Side-chain swaps in a nanobody against a Trametes protein

The target is a ubiquitin-like protease family profile domain-containing protein from Trametes, possibly just one domain of it: MAQATKLLDDRLQLVVAQQDLQGHHRRTEHWALVIVSPKSRTADVLQLAGNMDTFHFEALRVSDVLKLGDLCGGCRVGDIAADSVDKLRDRLASHRIILHDKMWDCQDWLLEAIRDLKDEAGGWVQIDSWFTERGLREKLREERELWERADDHFFERLYAQA

The starting binder is a 122-residue nanobody: QVQLQESGGGLVQAGGSLRLSCAASGTSLSDYIAGWYRQAPGKERELVAGIPRRGKTDYADSVKGRFTISRDNAKNTVYLQMNSLKPEDTAVYYCAVGKIMLVLDPSSADYWGQGTQVTVSS

Folding the sequences together gives this model.
Amino acid sequence: MAQATKLLDDRLQLVVAQQDLQGHHRRTEHWALVIVSPKSRTADVLQLAGNMDTFHFEALRVSDVLKLGDLCGGCRVGDIAADSVDKLRDRLASHRIILHDKMWDCQDWLLEAIRDLKDEAGGWVQIDSWFTERGLREKLREERELWERADDHFFERLYAQA
Amino acid sequence: QVQLQESGGGLVQAGGSLRLSCAASGTSLSDYIAGWYRQAPGKERELVAGIPRRGKTDYADSVKGRFTISRDNAKNTVYLQMNSLKPEDTAVYYCAVGKIMLVLDPSSADYWGQGTQVTVSS
């Protein structure tokens, strides 16, 4: 509640979205960072695409976040100034990418990037104080169970609460 | 190595129907999100229809109600049934697949087919 009451009209939410992932040797979910506003279904999706031999940064703009497919949960992890989306994109685009390591993937990439952002000064990006890898995985596991049981869509629920 | 081969294109009169097929080799399509895209001369490639592994199919507004995307994982094939064809549907149609196609954008595809021409005469 205190965090929500301090959000400026020009701030966007940062959501870790998880997509059901099939045929992967290590993971059952793909993670992306989604930048979303309660005023619009338009969203930015920032992610590591490819496989361990081809990983690359990808930034996409979607016209309707409710059309994201195979979505099996999400978790709000912070917020960002609306005029700083390009800055966030550039930061993630420059984050290190490890190739040819079967024990490193899109989840590791995103966790590393969010940890760096948590230390950022200046208020343009704010990562929630509860954020830890363990905390995130716990919340996303609950979200996946809700999707499996009830076919829940995180962004539908997010917009219903707005 | 993964390969996608489209078939079923051709010349058809307006109001007619075609069924496109996209057969995959070198992988199992059950692991992939699939889509059909099209590109008319001088235009950018656009999404026509997408089919996730689980959940609702999606369609471009211009084809809703006329086109149906489907898949048969046992045959390792994705289909596009095109009914009530119009001259503006004339394009090269491409099949694409990806494991990470959250937004069904051409840049998100892992593999592309070579394309099949669909020409709709008035």
């Amino acid at each position: 509640m205190a965090q929500a009451t301090k959000l400026l009209d020009d701030r966007l939410q940062l959501v870790v979205a998880q997509q059901d992932l099939q045929g992967h040797h290590r993971r059952t979910e793909h993670w992306a960072l989604v930048i979303v506003s309660p005023k619009s279904r338009t969203a930015d999706v920032l992610q590591l695409a490819g496989n361990m031999d081809t990983f690359h940064f990808e930034a996409l703009r979607v016209s309707d976040v409710l059309k994201l497919g195979d979505l099996c949960g999400g978790c709000r992890v912070g917020d960002i100034a609306a005029d700083s989306v390009d800055k966030l994109r550039d930061r993630l685009a420059s984050h290190r990418i490890i190739l040819h390591d079967k024990m490193w993937d899109c989840q590791d990439w995103l966790l590393e990037a969010i940890r760096d952002l948590k230390d950022e000064a200046g208020g343009w990006v704010q990562i929630d104080s509860w954020f830890t890898e363990r905390g995130l995985r716990e919340k996303l596991r609950e979200e996946r169970e809700l999707w499996e049981r009830a076919d829940d869509h995180f962004f539908e629920r997010l917009y219903a609460q707005a | 190595q993964v390969q996608l081969q489209e078939s079923g294109g051709g010349l058809v009169q307006a109001g007619g129907s075609l069924r496109l097929s996209c057969a995959a080799s070198g992988t199992s399509l059950s692991d992939y999100i699939a889509g059909w895209y099209r590109q008319a001369p001088g235009k950018e490639r656009e999404l026509v229809a997408g089919i996730p592994r689980r959940g609702k199919t999606d369609y471009a507004d211009s084809v809703k109600g006329r086109f149906t995307i489907s898949r048969d994982n046992a045959k390792n094939t994705v289909y596009l049934q095109m009914n009530s064809l119009k001259p503006e549907d004339t394009a090269v149609y491409y099949c694409a697949v990806g494991k990470i196609m959250l937004v069904l954008d051409p840049s998100s595809a892992d593999y592309w087919g070579q394309g099949t021409q669909v020409t709709v005469s008035s």

The site combines a stretch from Q19 to H24, strand residues including H30, E58, L60 and V62, a loop running through K67 to L71, and the helical W147. The nanobody approaches it with CDR1 (around position 31), CDR2 (the 50s) and CDR3 (around 99 to 111). Numbering runs sequentially along each chain and follows no antibody scheme.

All structures and outcomes here are computed, not measured, with each effect judged by comparing predicted interfaces. Every variant is compared with its parent, the best design up to that point.

With P52E+R54I+S108E, predicted affinity is much lower. The model cannot place this variant reliably, so only the old contacts are known. In CDR2, P52 grazes target D70, while R54 hydrogen-bonds to D70 through its backbone and rests against target W147. In CDR3, S108 hydrogen-bonds to target E58. Both new glutamates would sit near acidic target residues, which suggests charge repulsion.

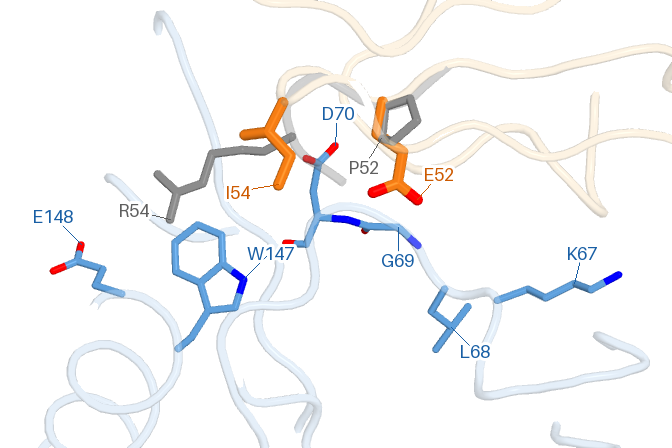
R54I and P52E near target D70 and W147, overlaid on the parent's pose, with old side chains gray, new ones orange and target residues blue. In every panel, a dashed line is a polar contact in that particular model; the text counts only contacts that most of the models share.

P52Y+S108M makes predicted binding far weaker, again without a dependable complex. Neither swap adds charge, so repulsion cannot be the whole story at these positions. Methionine lacks the hydroxyl that the binder's S108 can offer target E58, and tyrosine may be awkwardly large beside target D70.

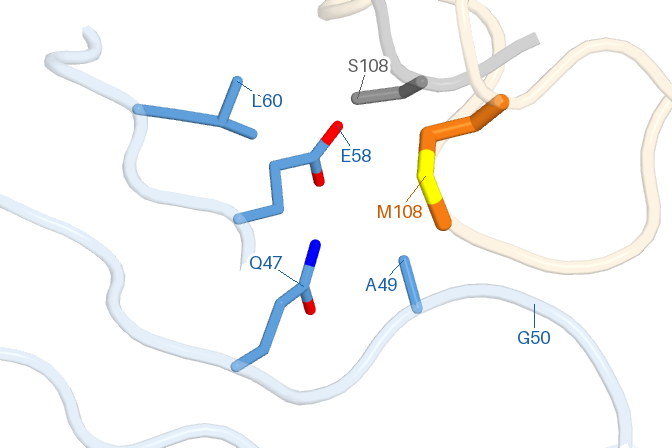
S108M with target Q47, A49, E58 and L60.

R53Q+D58Q+L102K is much less likely to bind, by the model, which finds no convincing arrangement. In the parent, R53 forms a salt bridge with target D70 and also contacts D20 and Q22. The binder's D58 pairs with target K67, and L102 in CDR3 lies against target Q19 and L68. Neutralizing the charge pairs while putting lysine in a partly greasy spot could all contribute.

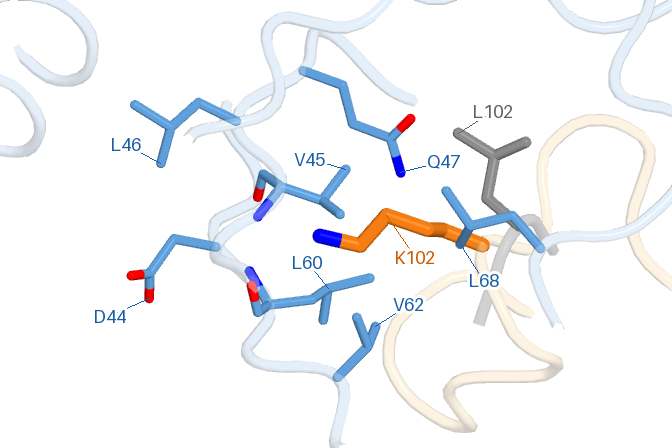
L102K overlaid on the parent's pose, near target V45, L60, V62 and L68.

For D58Q+I100M+L102Y, predicted affinity decreases. The binder's Q58 still touches target K67 but without a salt bridge, and M100 meets target H30 as isoleucine did. Y102 leaves target Q19, lies against V62, K67 and L68, and hydrogen-bonds to S63. Nearby, the binder gains contacts with target G69, but K99 loses its bond to target G23 and V103 loses target L60. CDR3 seems to be reseated, with the gains failing to cover the losses.

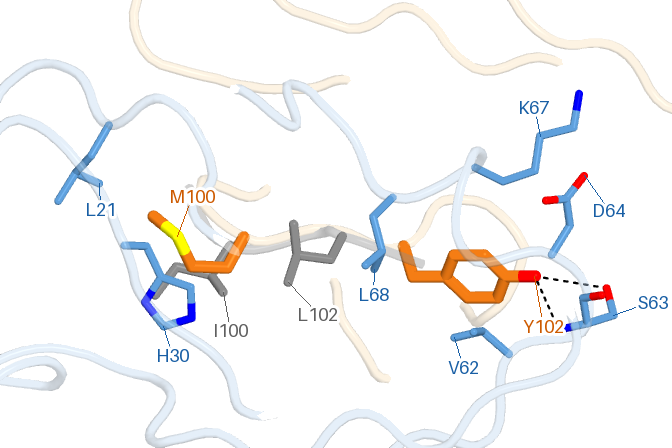
L102Y and I100M with target H30, V62, S63, K67 and L68.

D31Y+I33R lowers predicted affinity sharply and leaves the binder's position uncertain. In the parent's CDR1, D31 sits against target Q22, and I33 only brushes target Q19 and D70. Both replacements are larger and may crowd the interface, although such light contacts explain little.

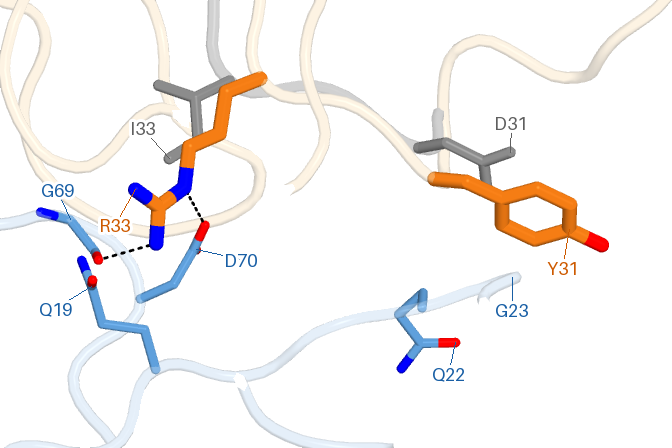
I33R and D31Y with target Q19, Q22, G23 and D70.

Predicted binding is far weaker for R53A+D58A+S107G, which yields no trustworthy complex. The alanines cannot form the parent's salt bridges to target D70 and K67. Glycine removes a side chain close to target E58 and L60 and may loosen CDR3. Losing these groups with nothing in return is a plausible cause.

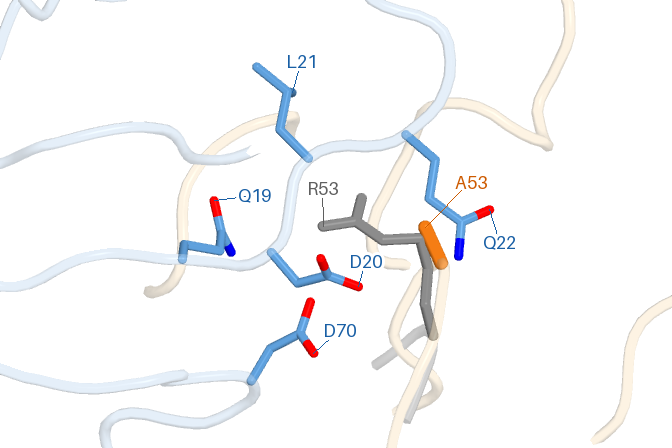
R53A with target D20, Q22 and D70.

With P52R+D105S, predicted affinity increases, and this variant becomes the parent. Where proline hardly reached target D70, R52 lies along G69 and D70 and forms a salt bridge with the aspartate. S105 keeps the contact with target L60 while removing a charge beside that hydrophobic residue. The backbone bonds from R53 and R54 to target D70 disappear, as does the salt bridge to target K67. The new charge pair is an attractive explanation, but either swap could supply the gain.

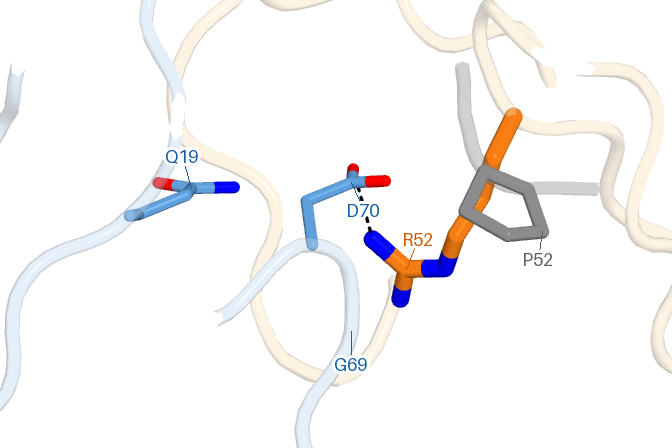
P52R with target Q19, G69 and D70.

R54Y+I100V+S108D brings a large drop in predicted affinity, and the model settles on no clear placement. The parent's R54 now only skims target W147, and I100 contacts target H30, which a shorter valine might reach less well. S108 bonds to target E58 through both side chain and backbone, so aspartate there would probably face a like charge.

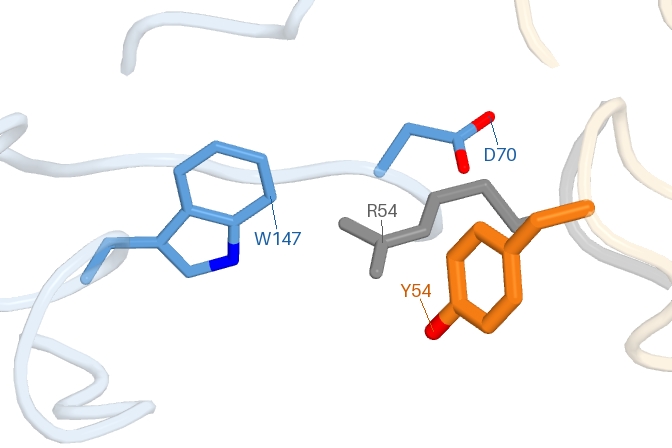
R54Y overlaid on the parent's pose, beside target D70 and W147.

D31I+R52T is far less likely to bind, by the model. I31 touches target Q22 and G23 just as aspartate did. T52 hydrogen-bonds to target D70 but gives up the salt bridge and the contact with G69, and the binder's framework K64 comes near the like-charged target K67. A neutral hydrogen bond appears a poor substitute for arginine's charge pair, though I31 may share the blame.

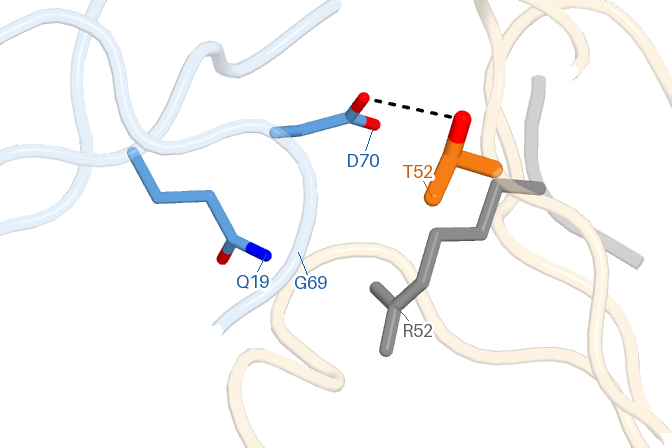
R52T with target Q19, G69 and D70.

For L102S+S108P+Y111I, predicted binding is much weaker, with no reliable structure to inspect. The parent's L102 rests on target Q19 and makes a backbone-to-backbone hydrogen bond with G69, and serine would fill less of that space. Proline at 108 has neither a hydroxyl nor a backbone NH to offer target E58. Y111 has only a glancing contact with target N51, so its part is unclear.

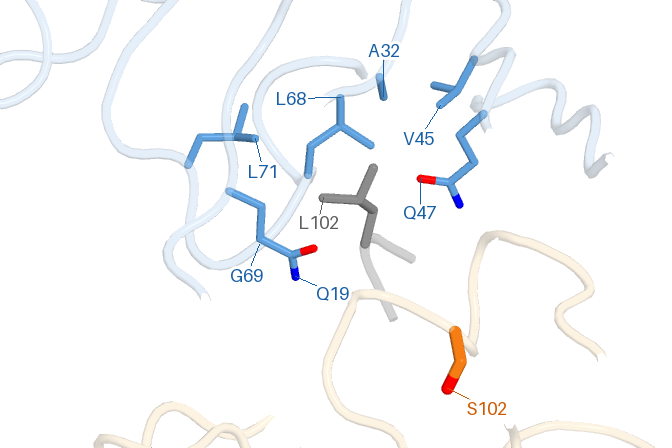
L102S overlaid on the parent's pose, among target Q19, L68, G69 and L71.

I33P+I100F+M101F reduces predicted affinity greatly, and the binder's placement is unresolved. In the parent, I33 and M101 sit at the edge of contact with target Q19, and I100 meets target H30. Adjacent phenylalanines may be too bulky here, while proline could distort the end of CDR1.

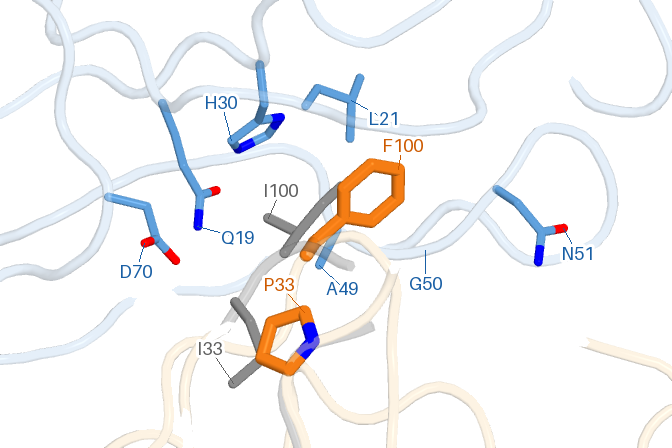
I100F and I33P overlaid on the parent's pose, near target Q19, H30 and D70.

Predicted affinity is much lower with R53K+K99T+L102T, for which the model offers no credible complex. Lysine keeps the charge of R53 but may not reproduce its contacts with target D20, Q22 and D70. Threonine at 99 is probably too short to reach the backbone of target Q22 and G23, where K99 hydrogen-bonds. At 102, it offers target Q19 less surface than leucine does.

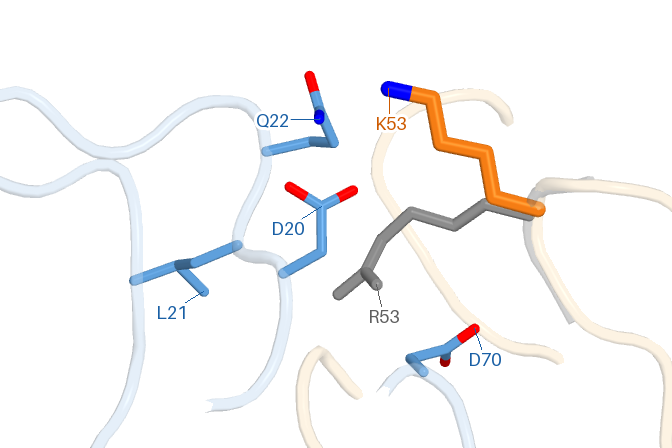
R53K overlaid on the parent's pose, with target D20, Q22 and D70.

D31E+R53H+I100Q makes predicted binding stronger, and these swaps are carried forward in a new parent. Q100 retains isoleucine's contact with target H30 and adds hydrogen bonds to H30 and the backbone of L48. Its neighbor M101 gains a backbone bond to target Q19. E31 keeps target G23 but leaves Q22, while H53 keeps Q22 but loses D20 and the salt bridge to D70. Arginine at 53 is therefore dispensable in this setting, where R52 still pairs with D70. Glutamine's amide satisfying polar partners is a likely source of the gain, though the swaps are not tested separately.

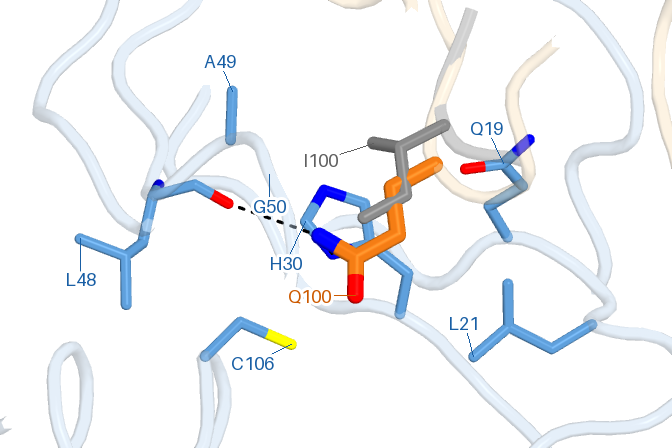
I100Q with target Q19, H30, L48 and G50.

With R52N+L102Y+S108H, predicted affinity decreases steeply and no well-defined complex emerges. Asparagine cannot maintain the salt bridge to target D70. The parent's L102 now nestles among target Q19, H30 and L71, where tyrosine may not fit. Histidine at 108 could also disturb serine's close bonding to target E58.

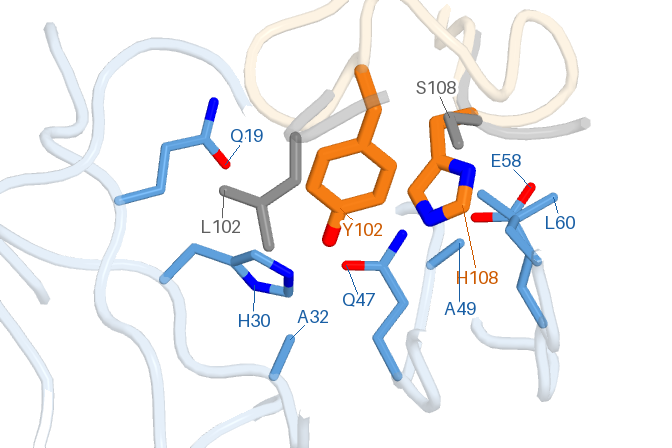
L102Y and S108H overlaid on the parent's pose, near target Q19, H30, E58 and L60.

S105Y+S108R is much less likely to bind, by the model, and its position is again uncertain. Large side chains replace the small serines that meet target L60 and E58. Arginine might seem a natural partner for E58, but the parent's backbone is already close enough to hydrogen-bond there, so room may matter more than charge.

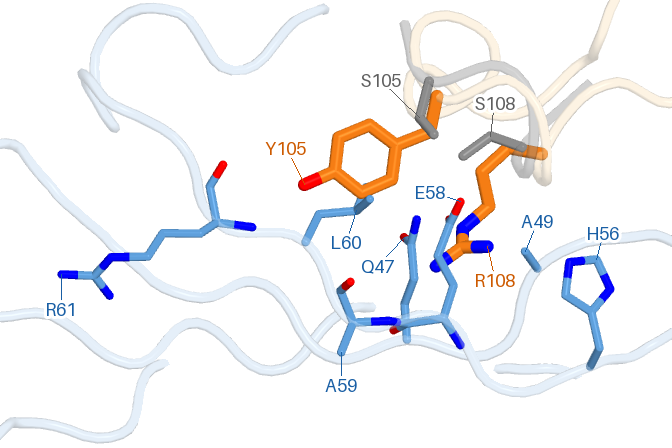
S108R and S105Y overlaid on the parent's pose, with target H56, E58 and L60.

V103I+S107L gives far weaker predicted binding. I103 contacts target L60 and V62, as valine did. L107, however, loses serine's side-chain bond to target E58 and its backbone bond to H56, and S108 loses its backbone bond to E58. Q100 gains a bond to the backbone of target G50. The pattern points to leucine disrupting the polar contacts along this strand, although a cost from I103 cannot be excluded.

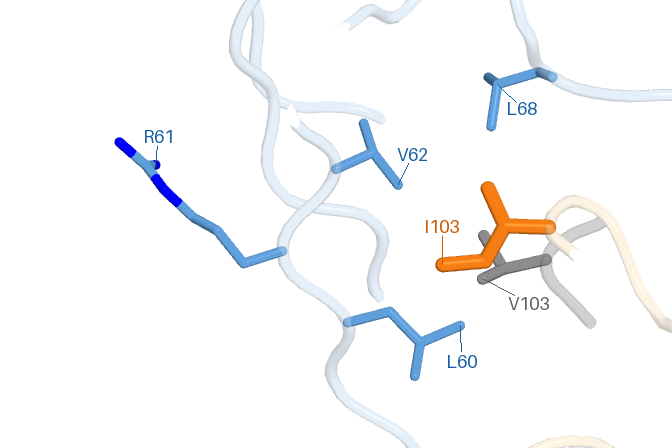
V103I with target L60, V62 and L68.

For I33Y+R52K, predicted affinity is much lower. Y33 turns marginal contacts with target Q19 and D70 into close ones with hydrogen bonds, and H53 gains a bond to the backbone of target D20. K52 still lies against target G69 and D70 but forms no salt bridge. The added contacts evidently do not compensate. Lysine may lack the geometry of arginine's broad guanidinium group, or tyrosine may compete for D70.

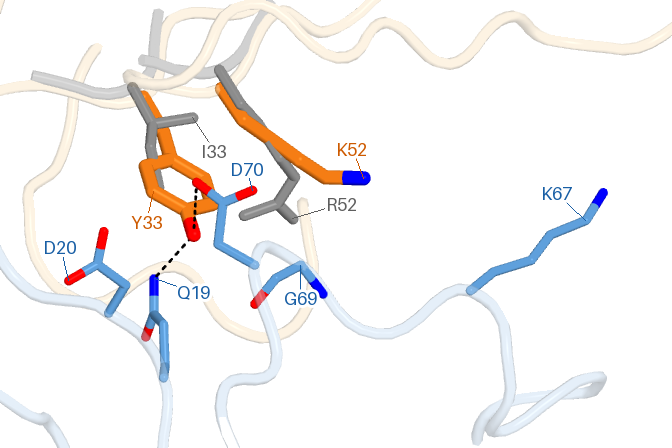
I33Y and R52K with target Q19, D20, G69 and D70.

The best design overall carries D31E+P52R+R53H+I100Q+D105S. Its predicted affinity is much higher than that of the starting nanobody, and the model has moderate confidence in its interface.

Its sequence is: QVQLQESGGGLVQAGGSLRLSCAASGTSLSEYIAGWYRQAPGKERELVAGIRHRGKTDYADSVKGRFTISRDNAKNTVYLQMNSLKPEDTAVYYCAVGKQMLVLSPSSADYWGQGTQVTVSS

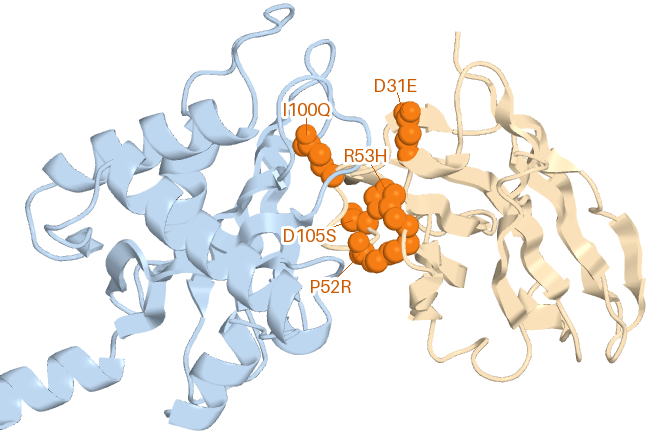
The final complex, with the target pale blue, the binder pale orange and side chains that differ from the start as orange spheres.

The predictions favor a binder that grips this target mainly through CDR3, supported by a charge pair from CDR2. Since every variant combines swaps, the preferences at single positions remain inferences. Arginine at binder position 52 suits target D70, and glutamine at 100 suits target H30 and the L48 backbone. K99 supplies the length to reach the backbone of target G23. Medium-sized hydrophobic side chains fit next, with L102 against target Q19, H30 and L71, and V103 against L60 and V62. Small serines suit 105, beside target L60, and 107 and 108, where they hydrogen-bond to E58. At the margins, E31, H53 and R54 rest against target G23, Q22 and W147, respectively.

The predictions disfavor acidic residues facing target D70 or E58, and replacing R52, even with lysine. They also argue against bulky residues or proline at binder position 33, aromatic or small polar replacements for L102, and giving up the serines at 107 and 108, where size and hydrogen-bonding ability both appear to matter.